The binder covers a strand on the surface of 3-aminobutyryl-CoA ammonia lyase, together with the neighbouring helix and loops. Much of this patch is nonpolar, with acidic residues at its margins. All structures and binding effects described here come from computation, and none has been measured.

Target: MIRVRMSAHDAHYGGSLVDGARILGLFGDVATELLIRRDGDEGLFVAYDLVEFKAPVYAGDYIEARGRITKTGATSRTMEFEAHKVIAARTDLSPSAADVLAEPLLVVRARGTCVTPAENQRRGDARHRDLTKPQGNPAAVSEP

Starting binder: GLSRREINEAFLRVVSLLVRPGYEDSPELEDEVIALARALRDSYPNWKEYVELMLSPSAFGIPPERRERIRARVEALAQ

Co-folded model of the target and the binder:
């Protein structure tokens, strides 16, 4: 789960309105975490086969993005995503007004497919790393 | 070759066009898909399978003739 406050920078399309692609970017980040936890790899996001924009999103809104893996192939991972507005900006009341919503409002629902190439999968042995120890040289992982 | 994050950002650019009304038919969409396919080709041996997932009939409602045009350009990259 990722919780983000929509900024004025996110909303430079048509007066405070946030582009739906911004929310799909959040689903990309959720998907990357799911792949890291399952496969030990960031993987690739390769398709959406369902995207539903249920409600508008504005600058100052707080959005919670969630996802889960629903199908697993050899390299493919089908995922379902939901984004909810939990705090709504109330610039109709004053420039800084906002409400905590009594019930989270579904704003986007999606389904997509990620892949983790077989050569990059680290299944079963991707143990929790001790973050207090060196992990290796970052420059050694760069490839042209 | 692009990093995985750069490839995923290129995918997000494609998605951004696909979710805009009327942009699923734009020449800009085709150019972005081909740029992404080239990056995948340079990085992954199974790159064409990844492009076919994106061009799946269930994905984003891209018209069949447009999917076939993009597919033809992808095949040209493989040669």

The binder's first helix lays Phe11 along target residues Phe45 to Tyr48 and Leu12 against the target helix. Its third helix adds Tyr50 and Leu53, and a following loop adds Phe60. This starting binder is, for now, the best design so far.

## Variant 1: Leu53

Phenylalanine in place of the binder's Leu53 probably leaves it binding far less tightly than the best design so far, by prediction. Leu53 rests on target Val46, whereas the variant has no reliable modelled position on the target. A rigid ring may be too bulky here. Leucine stays.

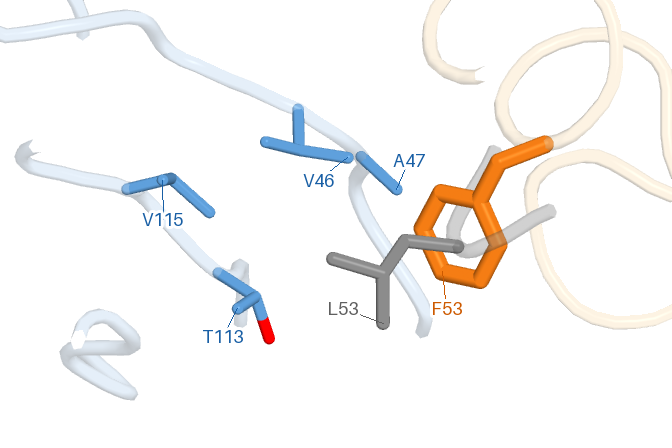
Phenylalanine in place of Leu53 near target Val46, Thr113 and Val115, with the old side chain gray, the new one orange and target residues blue. Each close-up shows one of several predicted models, with close polar atoms joined by dashes; some don't hold up in repeat predictions, and the text doesn't count them.

## Variant 2: Asn8

If the binder carries leucine in place of Asn8, it is predicted to bind much less strongly. Asn8, in the first helix, hydrogen-bonds to the backbone of target Phe45. Leucine is similar in size but cannot make that bond, which may be why no convincing complex emerges. The change is dropped.

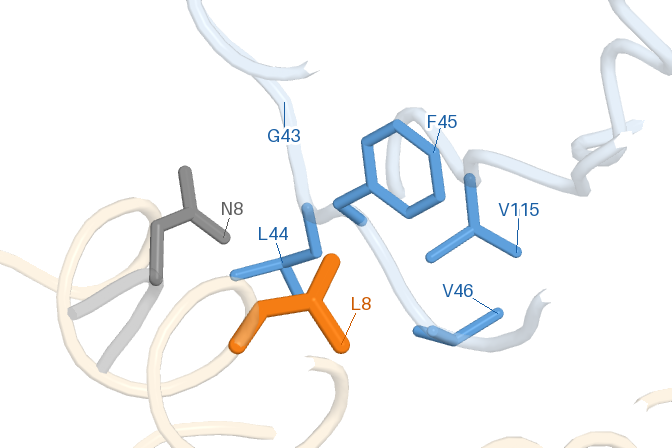
Leucine in place of Asn8, laid onto the earlier pose, near target Gly43, Leu44 and Phe45.

## Variant 3: Leu53 and Phe60

With methionine in place of Leu53 and tryptophan in place of Phe60, computed affinity comes out far behind the best design so far. The original residues touch target Val46 and target Tyr48 and Val51, respectively. The variant's placement is uncertain, and either the flexible methionine or the larger ring could be responsible. Neither is kept.

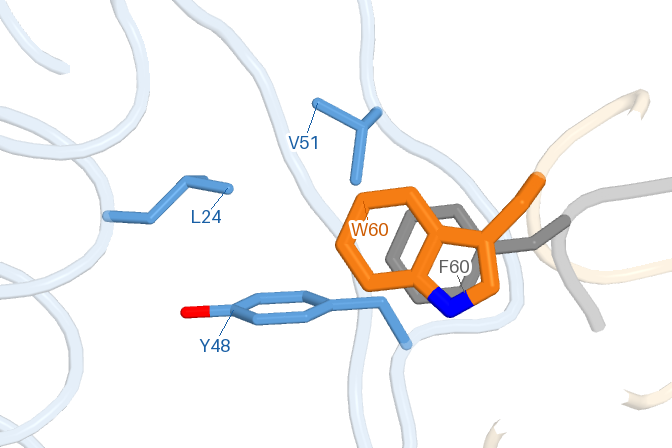
Tryptophan in place of Phe60 near target Leu24, Tyr48 and Val51.

## Variant 4: Phe11 and Leu12

Leucine in place of Phe11, with phenylalanine in place of Leu12, is expected to leave the binder holding far less tightly. The swap takes a ring off the target strand and puts one where leucine meets target Leu24 and Gly25. No dependable binding arrangement results, suggesting that shape matters beyond overall hydrophobicity. Both are dropped.

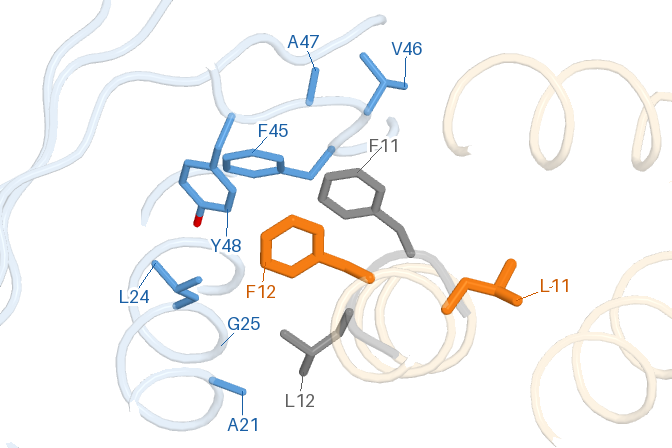
Leucine in place of Phe11 and phenylalanine in place of Leu12 near target Leu24, Gly25 and Phe45 to Tyr48.

## Variant 5: Val15

Given isoleucine in place of Val15, the binder is predicted to bind much less strongly. Isoleucine keeps valine's contact with target Tyr48 and reaches target Leu24, while the binder's Tyr50 gains target Val46. These added contacts do not explain the loss. Valine stays.

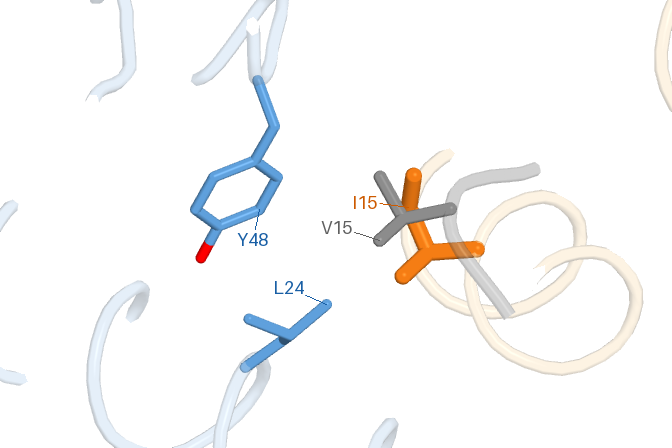
Isoleucine in place of Val15 beside target Leu24 and Tyr48.

## Variant 6: Leu12 and Met54

The modelled affinity with glutamate in place of Leu12 and phenylalanine in place of Met54 falls far behind. Leu12 covers target Leu24 and Gly25, and Met54 grazes target Val46 and Ala47. The variant finds no trustworthy pose. Burying a charge could be costly, but the added ring might also interfere. Neither is kept.

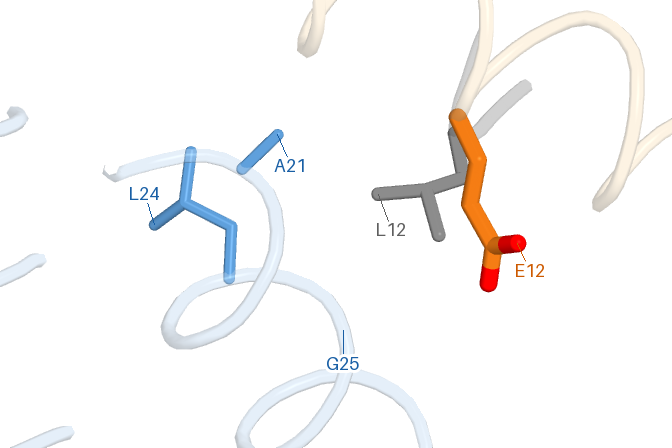
Glutamate in place of Leu12 near target Ala21, Leu24 and Gly25.

## Variant 7: Pro57

Alanine in place of Pro57 probably leaves the binder binding more tightly, as modelled. This third-helix proline has no steady target contact, and alanine only brushes target Ala47, Tyr48 and Asp49. The binder's Ala59, however, now settles against target Tyr48, Asp49 and Leu50. Removing proline's backbone constraint may let that loop fit closer. This becomes the best design so far.

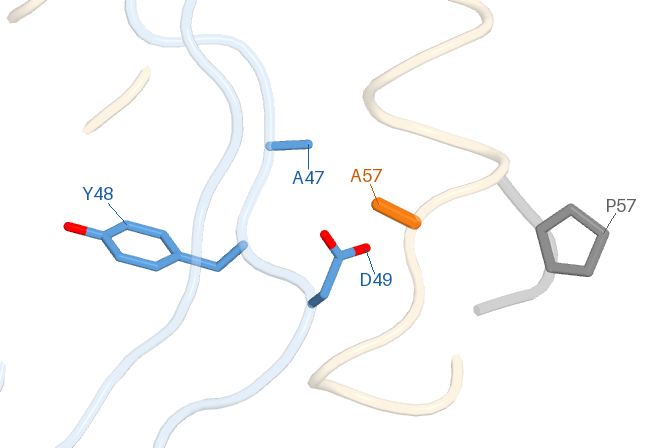
Alanine in place of Pro57 near target Ala47, Tyr48 and Asp49, with the old binder laid onto the new pose.

## Variant 8: Asn8

If tryptophan stands in place of Asn8, the binder is expected to bind far less strongly. The ring lies against target Leu44 and Phe45, but asparagine's hydrogen bonds to the backbone of target Gly43 and Phe45 disappear. The binder's Arg4 and Leu12 also lose contacts. As with leucine, hydrophobic bulk seems a poor substitute for the amide, which stays.

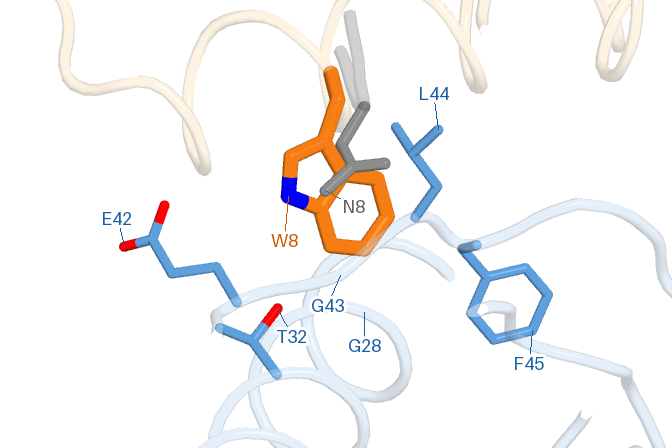
Tryptophan in place of Asn8 near target Gly43, Leu44 and Phe45.

## Variant 9: Arg4 and Ala37

With lysine in place of Arg4 and leucine in place of Ala37, predicted affinity comes out far behind. Arg4 forms a salt bridge with target Asp41 and lies along Glu42 to Leu44, while Ala37, in the second helix, has no regular target contact. Although lysine keeps the charge, the variant cannot be placed with confidence. The two effects are inseparable here, and both changes are dropped.

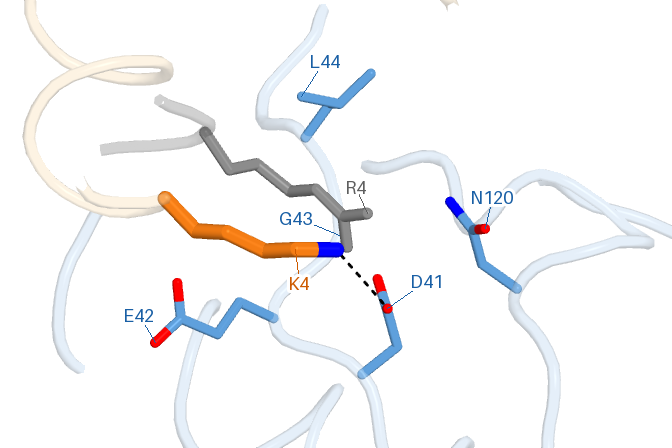
Lysine in place of Arg4 near target Asp41 to Leu44 and Asn120.

## Variant 10: Arg67

Lysine in place of Arg67 is predicted to leave the binder binding more tightly. Neither side chain, in the fourth helix, steadily touches the target, and the binder's Arg4 loses its contact with target Gly43. The contacts offer no explanation for the gain. Lys67 joins Ala57 in the best design so far.

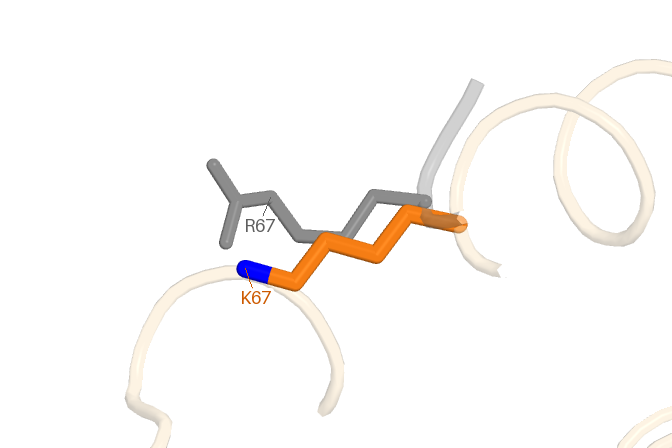
Lysine in place of Arg67, with no target residue close enough to draw.

## Variant 11: Leu12

If the binder has phenylalanine in place of Leu12 alone, it is expected to bind less strongly. The ring keeps target Gly25 and reaches Gly28 and Phe45, but gives up Leu24. A flexible aliphatic chain may follow the target helix better than a flat ring does. The change is dropped.

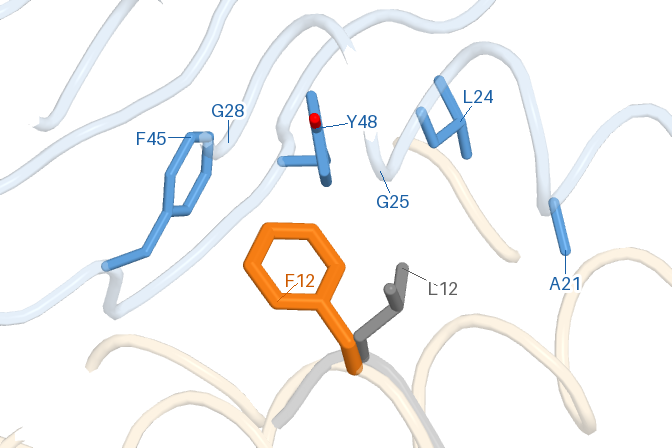
Phenylalanine in place of Leu12 near target Leu24, Gly25, Gly28 and Phe45.

## Variant 12: Phe11

The computed affinity with tryptophan in place of Phe11 comes out behind the best design so far. Both rings cover target Phe45 to Tyr48, but the binder's Asn8 loses its bond to target Gly43, and Leu12 loses target Leu24. The larger ring may nudge the first helix out of position. Phenylalanine stays.

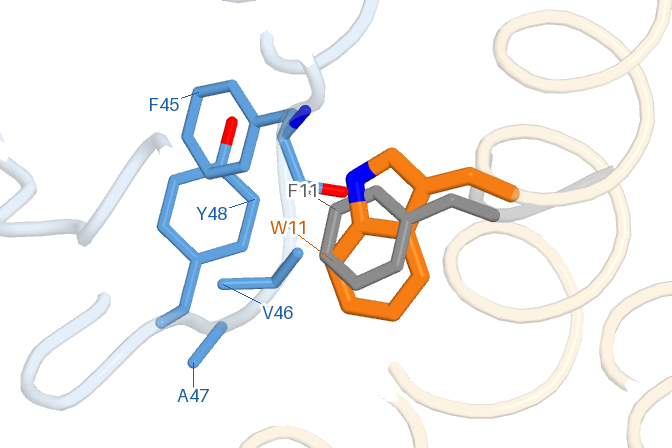
Tryptophan in place of Phe11 along target Phe45 to Tyr48.

## Variant 13: Ala57

Proline in place of Ala57, restoring the original residue, probably loosens modelled binding. Alanine's contact with target Asp49 vanishes, and the binder's Ile7, Leu12 and Ala59 lose target Leu44, Leu24 and Tyr48, respectively. New contacts from the binder's Tyr50 to target Pro117 and from its Phe60 backbone to target Tyr48 apparently do not compensate. Alanine stays.

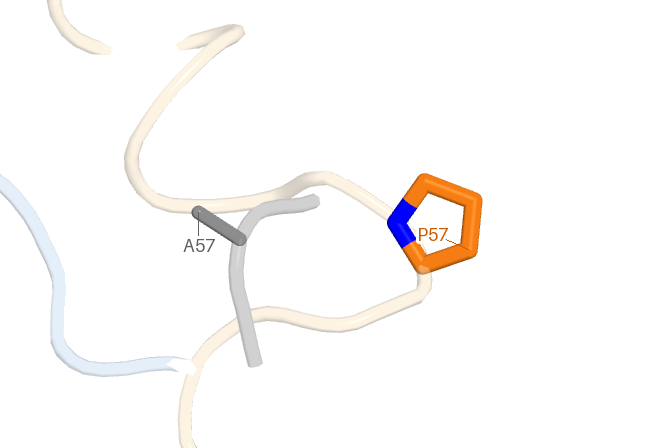
Proline in place of Ala57, with the old binder laid onto the new pose and no target residue close enough to draw.

## Variant 14: Ala59

With serine in place of Ala59, the binder is predicted to bind less strongly. Alanine nestles against target Tyr48 to Val51. Serine shows a backbone-to-backbone hydrogen bond with Tyr48 but loses that packing, and the binder's Ile7 leaves target Leu44. This spot seems to suit a methyl group better than a hydroxyl, and alanine is retained.

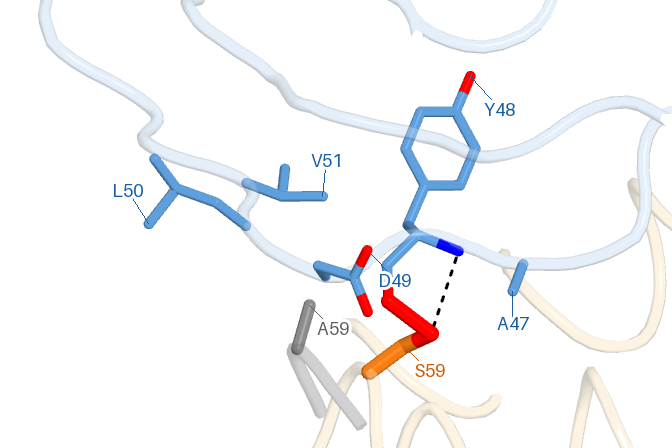
Serine in place of Ala59 near target Tyr48 to Val51.

## Variant 15: Met54

The predicted affinity with glutamine in place of Met54 comes out far behind. Methionine only grazes target Val46 and Ala47, yet the variant has no credible docked arrangement. So light a contact hardly explains this, though methionine may support the binder's fold or shield the interface from water. It stays.

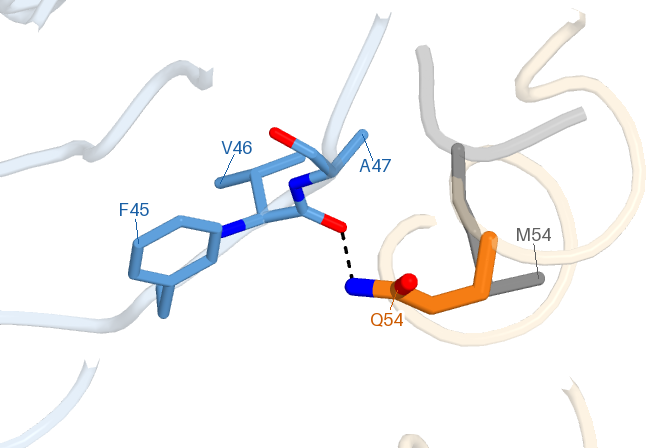
Glutamine in place of Met54 near target Phe45, Val46 and Ala47.

## Variant 16: Phe60

Tyrosine in place of Phe60 is expected to leave the binder holding less tightly. Phenylalanine lies against target Tyr48 and Val51, and tyrosine trades that packing for a hydrogen bond to the Val51 backbone. The bond may not repay the lost nonpolar contact. The change is dropped.

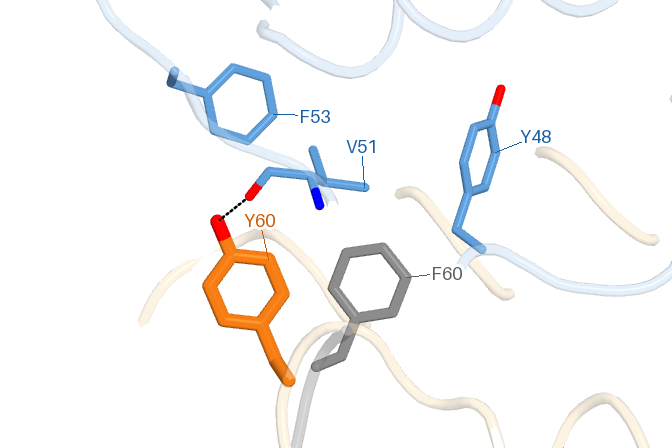
Tyrosine in place of Phe60 near target Tyr48, Val51 and Phe53.

## Variant 17: Arg4 and Leu12

If the binder carries proline in place of Arg4 and methionine in place of Leu12, it is predicted to bind more strongly. Arg4 by now only skims target Glu42, Gly43 and Asn120, and proline similarly brushes Gly43 and Leu44. Methionine keeps leucine's contacts with target Leu24 and Gly25, while the binder's Arg5 gains target Glu42. Proline may suit the start of the helix, but neither change can be credited alone. Both are kept.

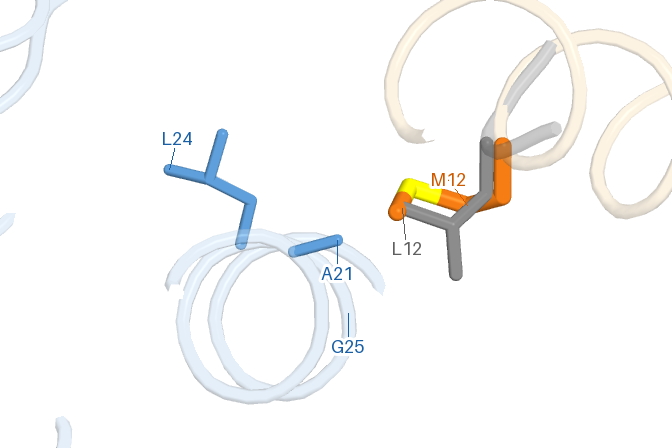
Methionine in place of Leu12 near target Ala21, Leu24 and Gly25.

## The final design

The best design overall carries Pro4, Met12, Ala57 and Lys67. Its predicted binding is far better than the starting binder's, and its interface is modelled with confidence.

Final binder: GLSPREINEAFMRVVSLLVRPGYEDSPELEDEVIALARALRDSYPNWKEYVELMLSASAFGIPPERKERIRARVEALAQ

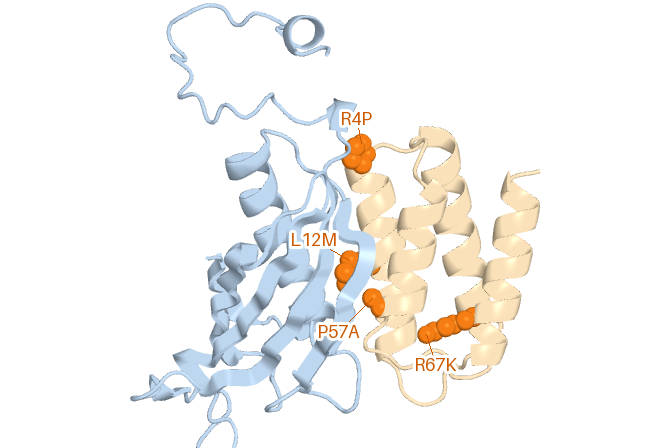
The final complex, with the target pale blue, the binder pale orange and side chains that differ from the start as orange spheres.

## What this target wants

The predictions favor a closely fitted, mostly nonpolar surface along target Leu44 to Val51. The binder's Phe11 covers the middle, Ile7, Tyr44 and Tyr50 surround target Leu44, and Leu53 meets target Val46. Ala59 and Phe60 cover the far end, helped by alanine at binder position 57. Against the target helix, the models favor leucine or methionine at binder position 12 and valine at 15.

The favored polar contacts are specific: the binder's Asn8 bonds to the backbone of target Gly43 and Phe45, its Ala59 backbone bonds to target Tyr48, and its Arg5 forms a salt bridge with target Glu42.

On the binder, the predictions argue against hydrophobic replacements for Asn8, bulkier side chains at 11, 15 and 53, a ring at 12, proline at 57, and more polar residues at 54, 59 and 60.